# A nanobody against Burkholderia FlhD

The target was the flagellar transcriptional regulator FlhD from Burkholderia.

Target sequence, possibly a single domain of the protein: MAEQHDISSAIAEFNRSYLMLAKWLLLANRDEATRQLGISEKTASRIASLTLAQIDDLAAGGKLFCAFRDELAPGRA

Starting nanobody, numbered sequentially along the chain: QVQLQESGGGLVQPGGSLRLSCIASGRTSSIGDMGWFRQVPGKERTFVSGIILDDGFSYYVNSVKGRFTISRDRAKNTVYLQMNSLKPEDTAVYYCAALPSNANKLYWGQGTQVTVSS

All structures and outcomes here were computed, and none was measured by experiment.

## The CDR1 and CDR3 loops

The first candidate combined M34I in CDR1 with A98W in CDR3, and predicted affinity was essentially unchanged. The starting design had no reliable placement on the target, and a branched side chain at 34 together with a large aromatic at 98 did not supply one. The starting design remained the parent, the best design so far.

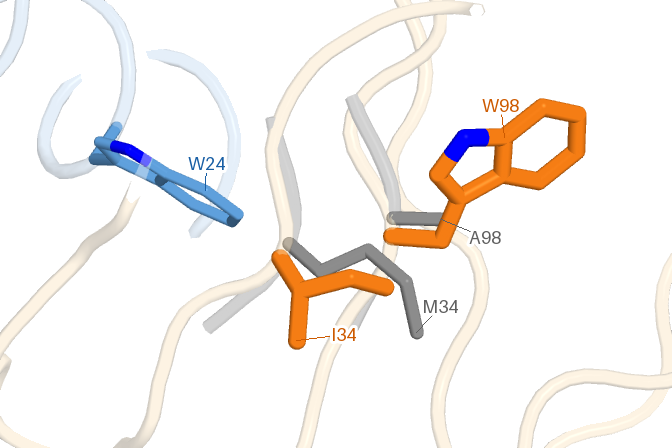
M34I and A98W near the target's Trp24, with old side chains in gray, new ones in orange and target residues in blue. Throughout, dashed lines are the polar contacts of just the one model drawn; some don't hold up in repeat predictions, and the text doesn't count them.

L99Y and L106I, both in CDR3, came out about level with the parent in the prediction. One leucine became a phenol and the other its own isomer, but the nanobody's position stayed uncertain, and neither mutation was kept.

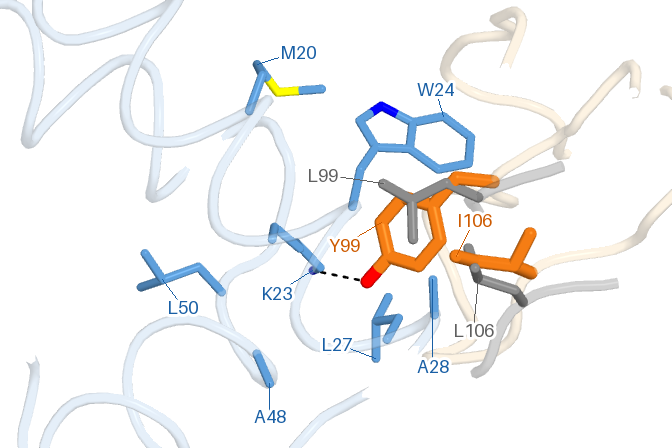
L99Y and L106I with the target's Met20, Lys23, Trp24, Leu27, Ala28, Ala48 and Leu50.

For the CDR3 pair A97I and S101K, the predicted effect was neutral. Contacts could now be discerned: Ile97 rested against the target's Trp24, and Lys101 grazed its Thr51 and Leu52. They brought no clear advantage, so the parent stood.

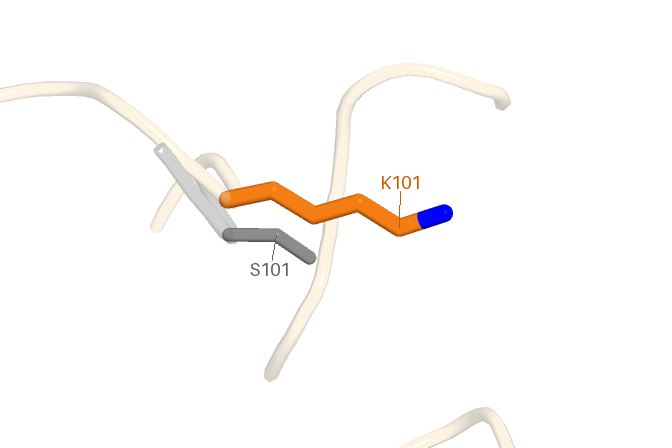
S101K, with no target residue close enough to be drawn.

N104A left predicted affinity about where it had been. Trimming this CDR3 amide to a methyl group did not settle how the nanobody met the target.

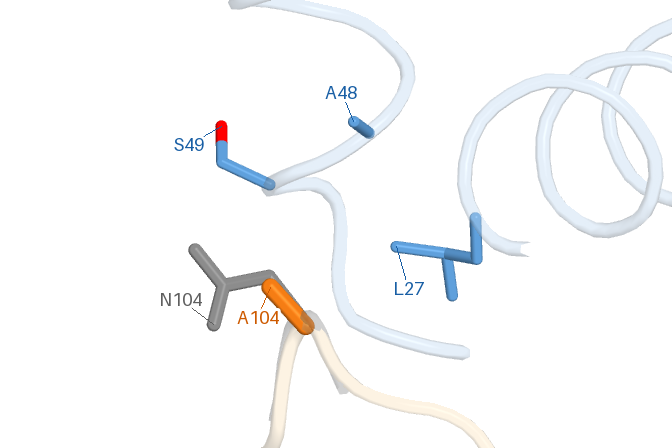
N104A with the target's Leu27, Ala48 and Ser49.

G32A, in CDR1, likewise made no appreciable difference in the prediction. Alanine restricts the backbone more than glycine does, but the binding mode remained unresolved and Gly32 was retained.

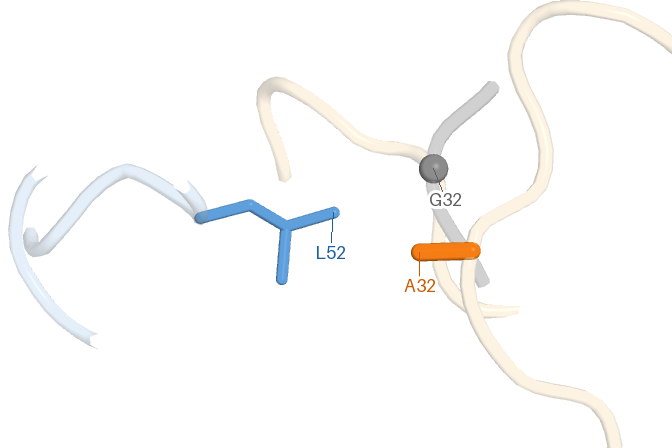
G32A beside the target's Leu52.

With L99I and L106I together, predicted affinity increased, and this candidate became the parent. Where the leucines had no dependable contacts, Ile99 lay against the target's Trp24 and Leu27, and Ile106 against Trp24, Leu27 and Ala28. Isoleucine branches next to the backbone and is less flexible than leucine, so the pair may have presented a better-defined surface to this hydrophobic stretch of helix. L106I had not sufficed alongside Tyr99, but neither mutation was tried alone, and the credit belonged to the pair.

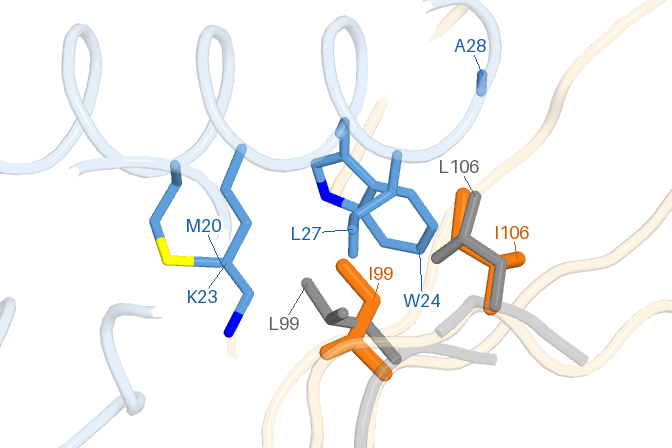
L99I and L106I with the target's Met20, Lys23, Trp24, Leu27 and Ala28.

The candidate carrying I99P and I106V came out far behind in the prediction. The isoleucines' contacts with the target's Trp24, Leu27 and Ala28 gave way to an uncertain placement. Proline constrains the backbone and removes its amide hydrogen, while valine is a carbon shorter than isoleucine. Either could have spoiled the fit, and both isoleucines stayed.

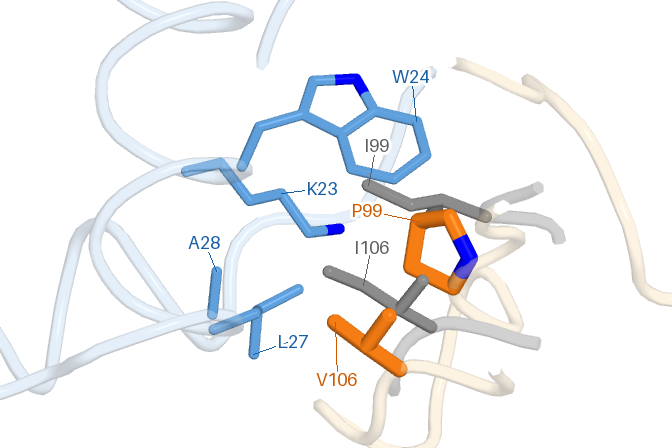
I99P and I106V with the target's Lys23, Trp24, Leu27 and Ala28.

## Around the target's Met20 and Trp24

Y59R, in CDR2, had a negative predicted effect. Tyr59 had leaned on the target's Met20 and Trp24 and formed a hydrogen bond to Trp24, whereas Arg59 only brushed those residues. A flexible, charged side chain was probably a poor cover for this largely nonpolar surface.

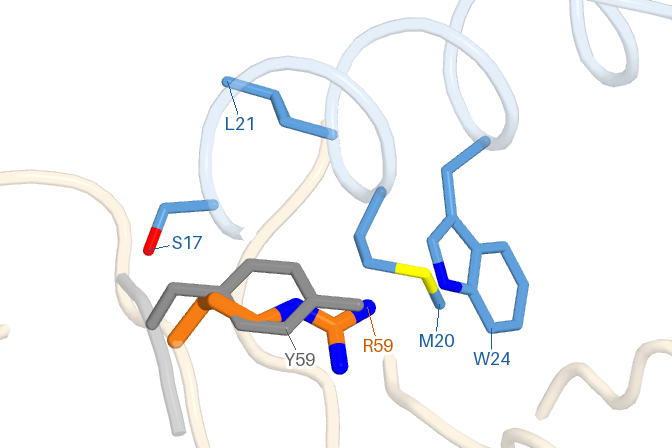
Y59R with the target's Ser17, Met20, Leu21 and Trp24.

D33S, in CDR1, increased predicted affinity greatly and was carried forward. Asp33 had pressed against the target's Met20 and Trp24, with a hydrogen bond to the latter, while Ser33 made only light contact with Met20, Trp24 and Leu52. The weaker contacts did not themselves explain the gain. A plausible inference is that burying a carboxylate among hydrophobic residues had cost more than its hydrogen bond repaid, a penalty that small, neutral serine would avoid.

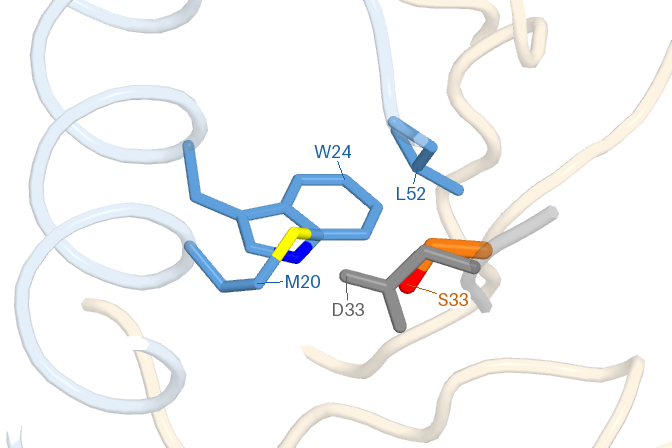
D33S with the target's Met20, Trp24 and Leu52.

Next door, M34D came out behind this new parent in the prediction. Methionine and aspartate both made marginal contact with the target's Trp24, but elsewhere the nanobody's Trp108 lost its contact with the target's Ala28. The effect may have been indirect, through the seating of the loops, and the candidate was set aside.

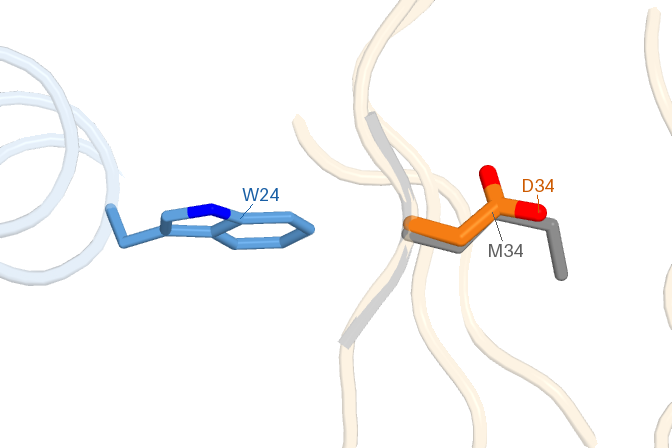
M34D near the target's Trp24.

## CDR3 and CDR1 near the target's Thr51 and Leu52

Predicted affinity decreased with N102G in CDR3. Asn102 and Gly102 each just reached the target's Thr51, so the contacts offered no explanation. Glycine may have loosened a loop that benefited from holding its shape.

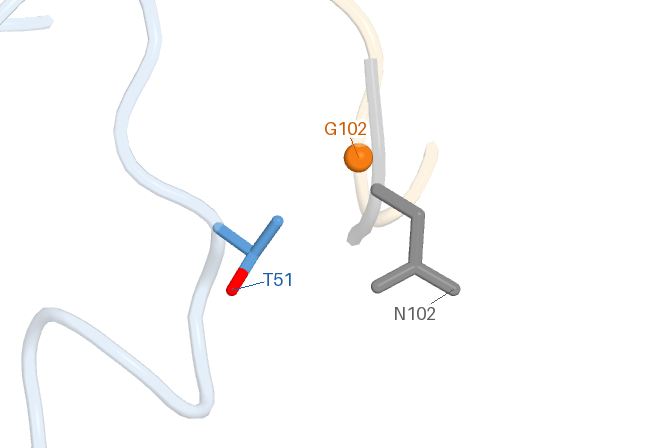
N102G beside the target's Thr51.

The predicted effect of A98I with N102Q, both in CDR3, was strongly negative. Ile98 was as peripheral to the target's Trp24 as Ala98 had been, and Gln102 kept no consistent contact where Asn102 had skimmed Thr51. The nanobody's Ser33 even gained a hydrogen bond to Trp24. The added bulk might have disturbed the loop, but these contacts did not account for so large a loss, and neither mutation could be singled out.

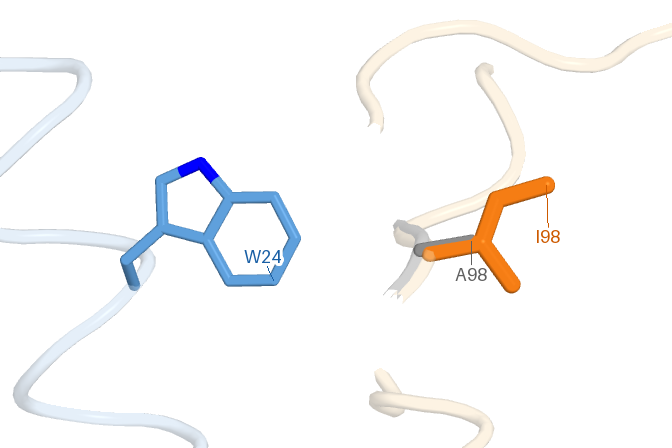
A98I near the target's Trp24.

G32S, in CDR1, lowered predicted affinity sharply. Ser32 sat more firmly against the target's Leu52 than Gly32 had, and the nanobody's Ile52 also came into contact with that leucine. However, the backbone-to-backbone hydrogen bond between the nanobody's Ser101 and the target's Leu52 disappeared. Even a small side chain at 32 may have displaced Leu52 from this pairing. The neutral result for G32A was no contradiction, since that parent had no established interface to disturb.

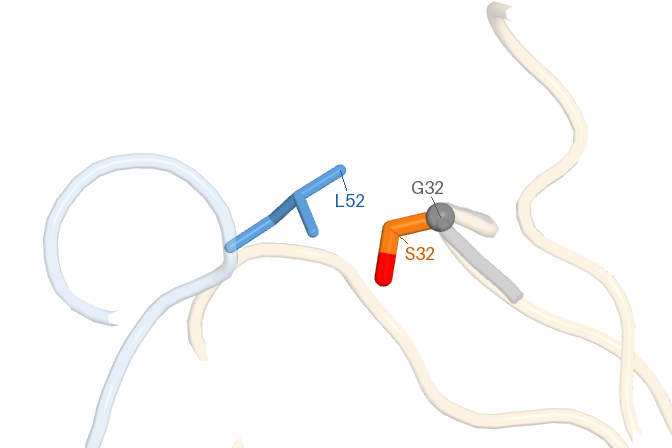
G32S beside the target's Leu52.

## CDR2 and the flanks of the site

D55S, in CDR2, came out far behind in the prediction. Asp55 had formed a salt bridge with the target's Arg16, and with Ser55 the nanobody could no longer be placed with confidence. The aspartate-to-serine exchange that had helped at 33 thus hurt here, presumably because this carboxylate had a positive partner.

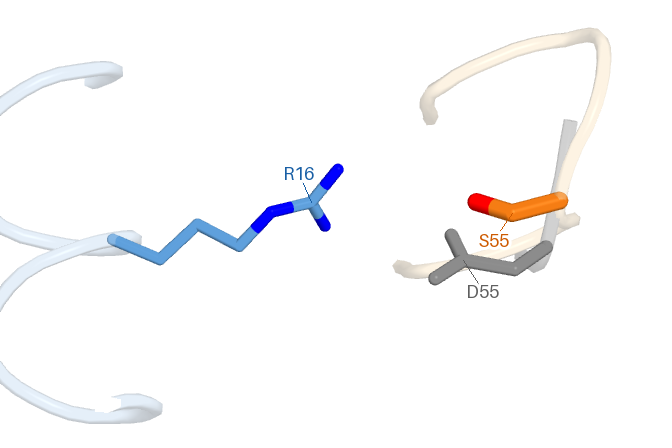
D55S with the target's Arg16.

For A103V, in CDR3, the predicted effect was negative. Alanine and valine alike made only glancing contact with the target's Lys23, leaving the loss unexplained by contacts. Valine's branching may have suited the local backbone less well.

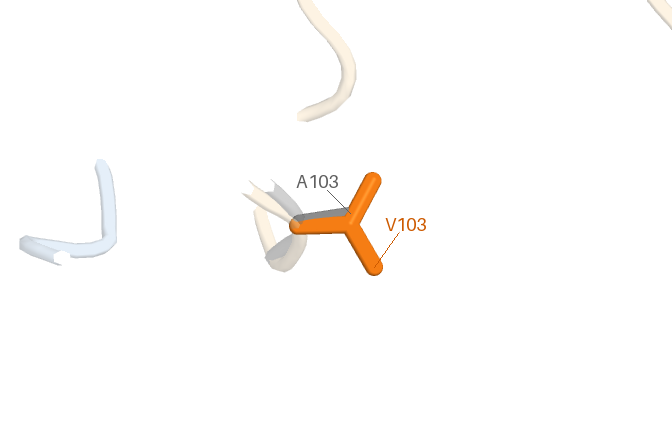
A103V, with no target residue near enough to be drawn.

M34D in CDR1, combined with Y59I in CDR2, came out ahead in the prediction, and both mutations entered the parent. Ile59 gave up tyrosine's packing and hydrogen bond with the target's Trp24, kept the contact with Met20, and extended it to Ser17 and Leu21. The nanobody's Ser33 now lay against Trp24 and hydrogen-bonded to it, and its Ile52 met the target's Leu52. Asp34 still only skimmed Trp24, and the contact between the nanobody's Trp108 and the target's Ala28 was again lost.

Because M34D alone had been unfavorable in the same parent, the gain pointed to Y59I, at least in the presence of Asp34. A compact hydrophobic side chain probably fitted this face of the helix better than either tyrosine or arginine. Y59I was not tried with Met34.

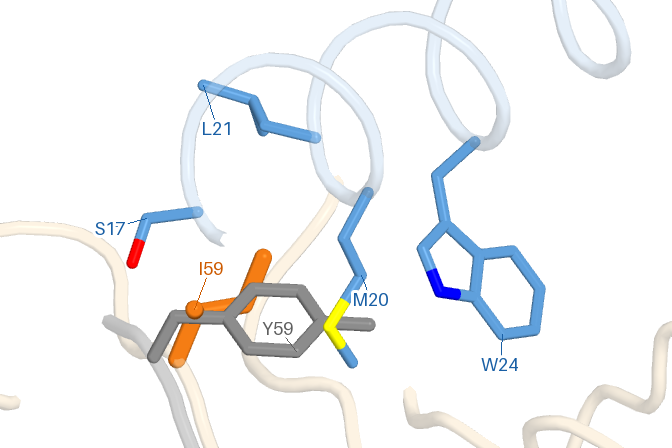
Y59I with the target's Ser17, Met20, Leu21 and Trp24.

D55Q, in CDR2, caused a large decrease in predicted affinity and was not kept. The salt bridge from Asp55 to the target's Arg16 was lost, and the placement of the nanobody became uncertain. Glutamine, like serine, can form hydrogen bonds but carries no charge, so the two results suggested that the negative charge mattered.

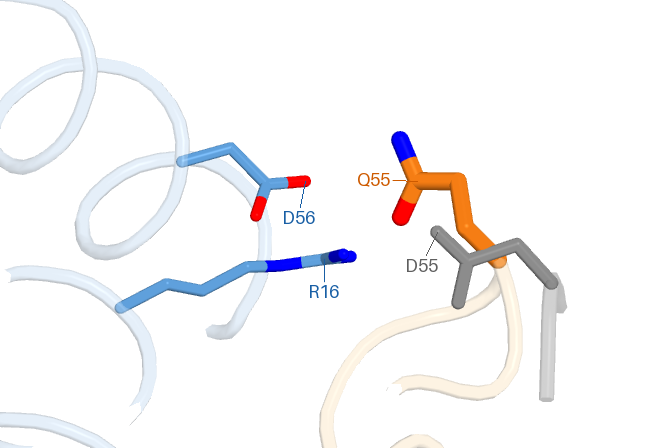
D55Q laid onto the parent's pose, with the target's Arg16 and Asp56.

## The assembled interface

The best design overall carried D33S, M34D, Y59I, L99I and L106I. It came out far ahead of the starting nanobody in the prediction, with a confidently modelled interface.

Final sequence: QVQLQESGGGLVQPGGSLRLSCIASGRTSSIGSDGWFRQVPGKERTFVSGIILDDGFSIYVNSVKGRFTISRDRAKNTVYLQMNSLKPEDTAVYYCAAIPSNANKIYWGQGTQVTVSS

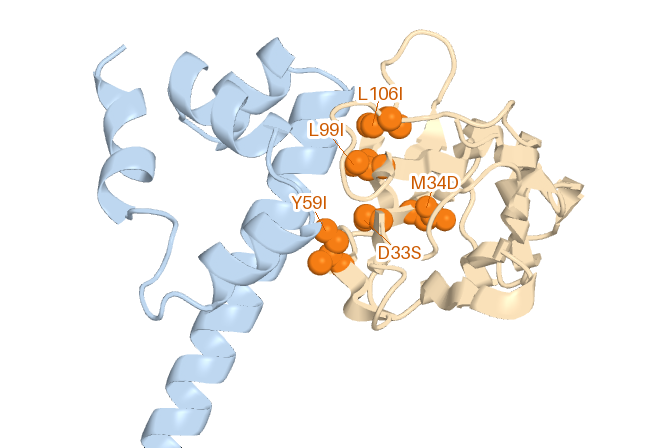
The whole final complex, with the target in pale blue, the nanobody in pale orange and side chains that differ from the start as orange spheres.

The predictions favored a hydrophobic cover for the target helix bearing Met20, Leu21, Trp24, Leu27 and Ala28. Trp24 was its center, surrounded by the nanobody's Ser33, Ala97, Ile99 and Ile106 and the framework residues Phe37 and Phe47. Isoleucine was the preferred side chain among those tried at 59, 99 and 106, with a small, neutral residue at 33. In CDR2, Ile52 and Phe57 continued the cover over the target's Met20 and Arg16.

Polar contacts bordered this patch, notably the salt bridge from the nanobody's Asp55 to the target's Arg16. The nanobody's Ser101 paired backbone to backbone with the target's Leu52, and its Ala103 formed a backbone hydrogen bond to Lys23. Its framework Glu44 hydrogen-bonded to the target's Asn29, and its Asn104 rested on Ser49. These last two contacts, like the framework phenylalanines, were not tested by mutation in the settled interface.

The predictions also favored keeping Gly32, Asn102 and Ala103 in the nanobody, even though they made little side-chain contact. They weighed against aspartate at 33, arginine at 59, a neutral residue at 55, and the paired mutations I99P with I106V and A98I with N102Q. Asp34 was carried along without evidence of a benefit of its own. Overall, the modelled target favored close-fitting nonpolar side chains over its helix and a negative charge where Arg16 could pair with it.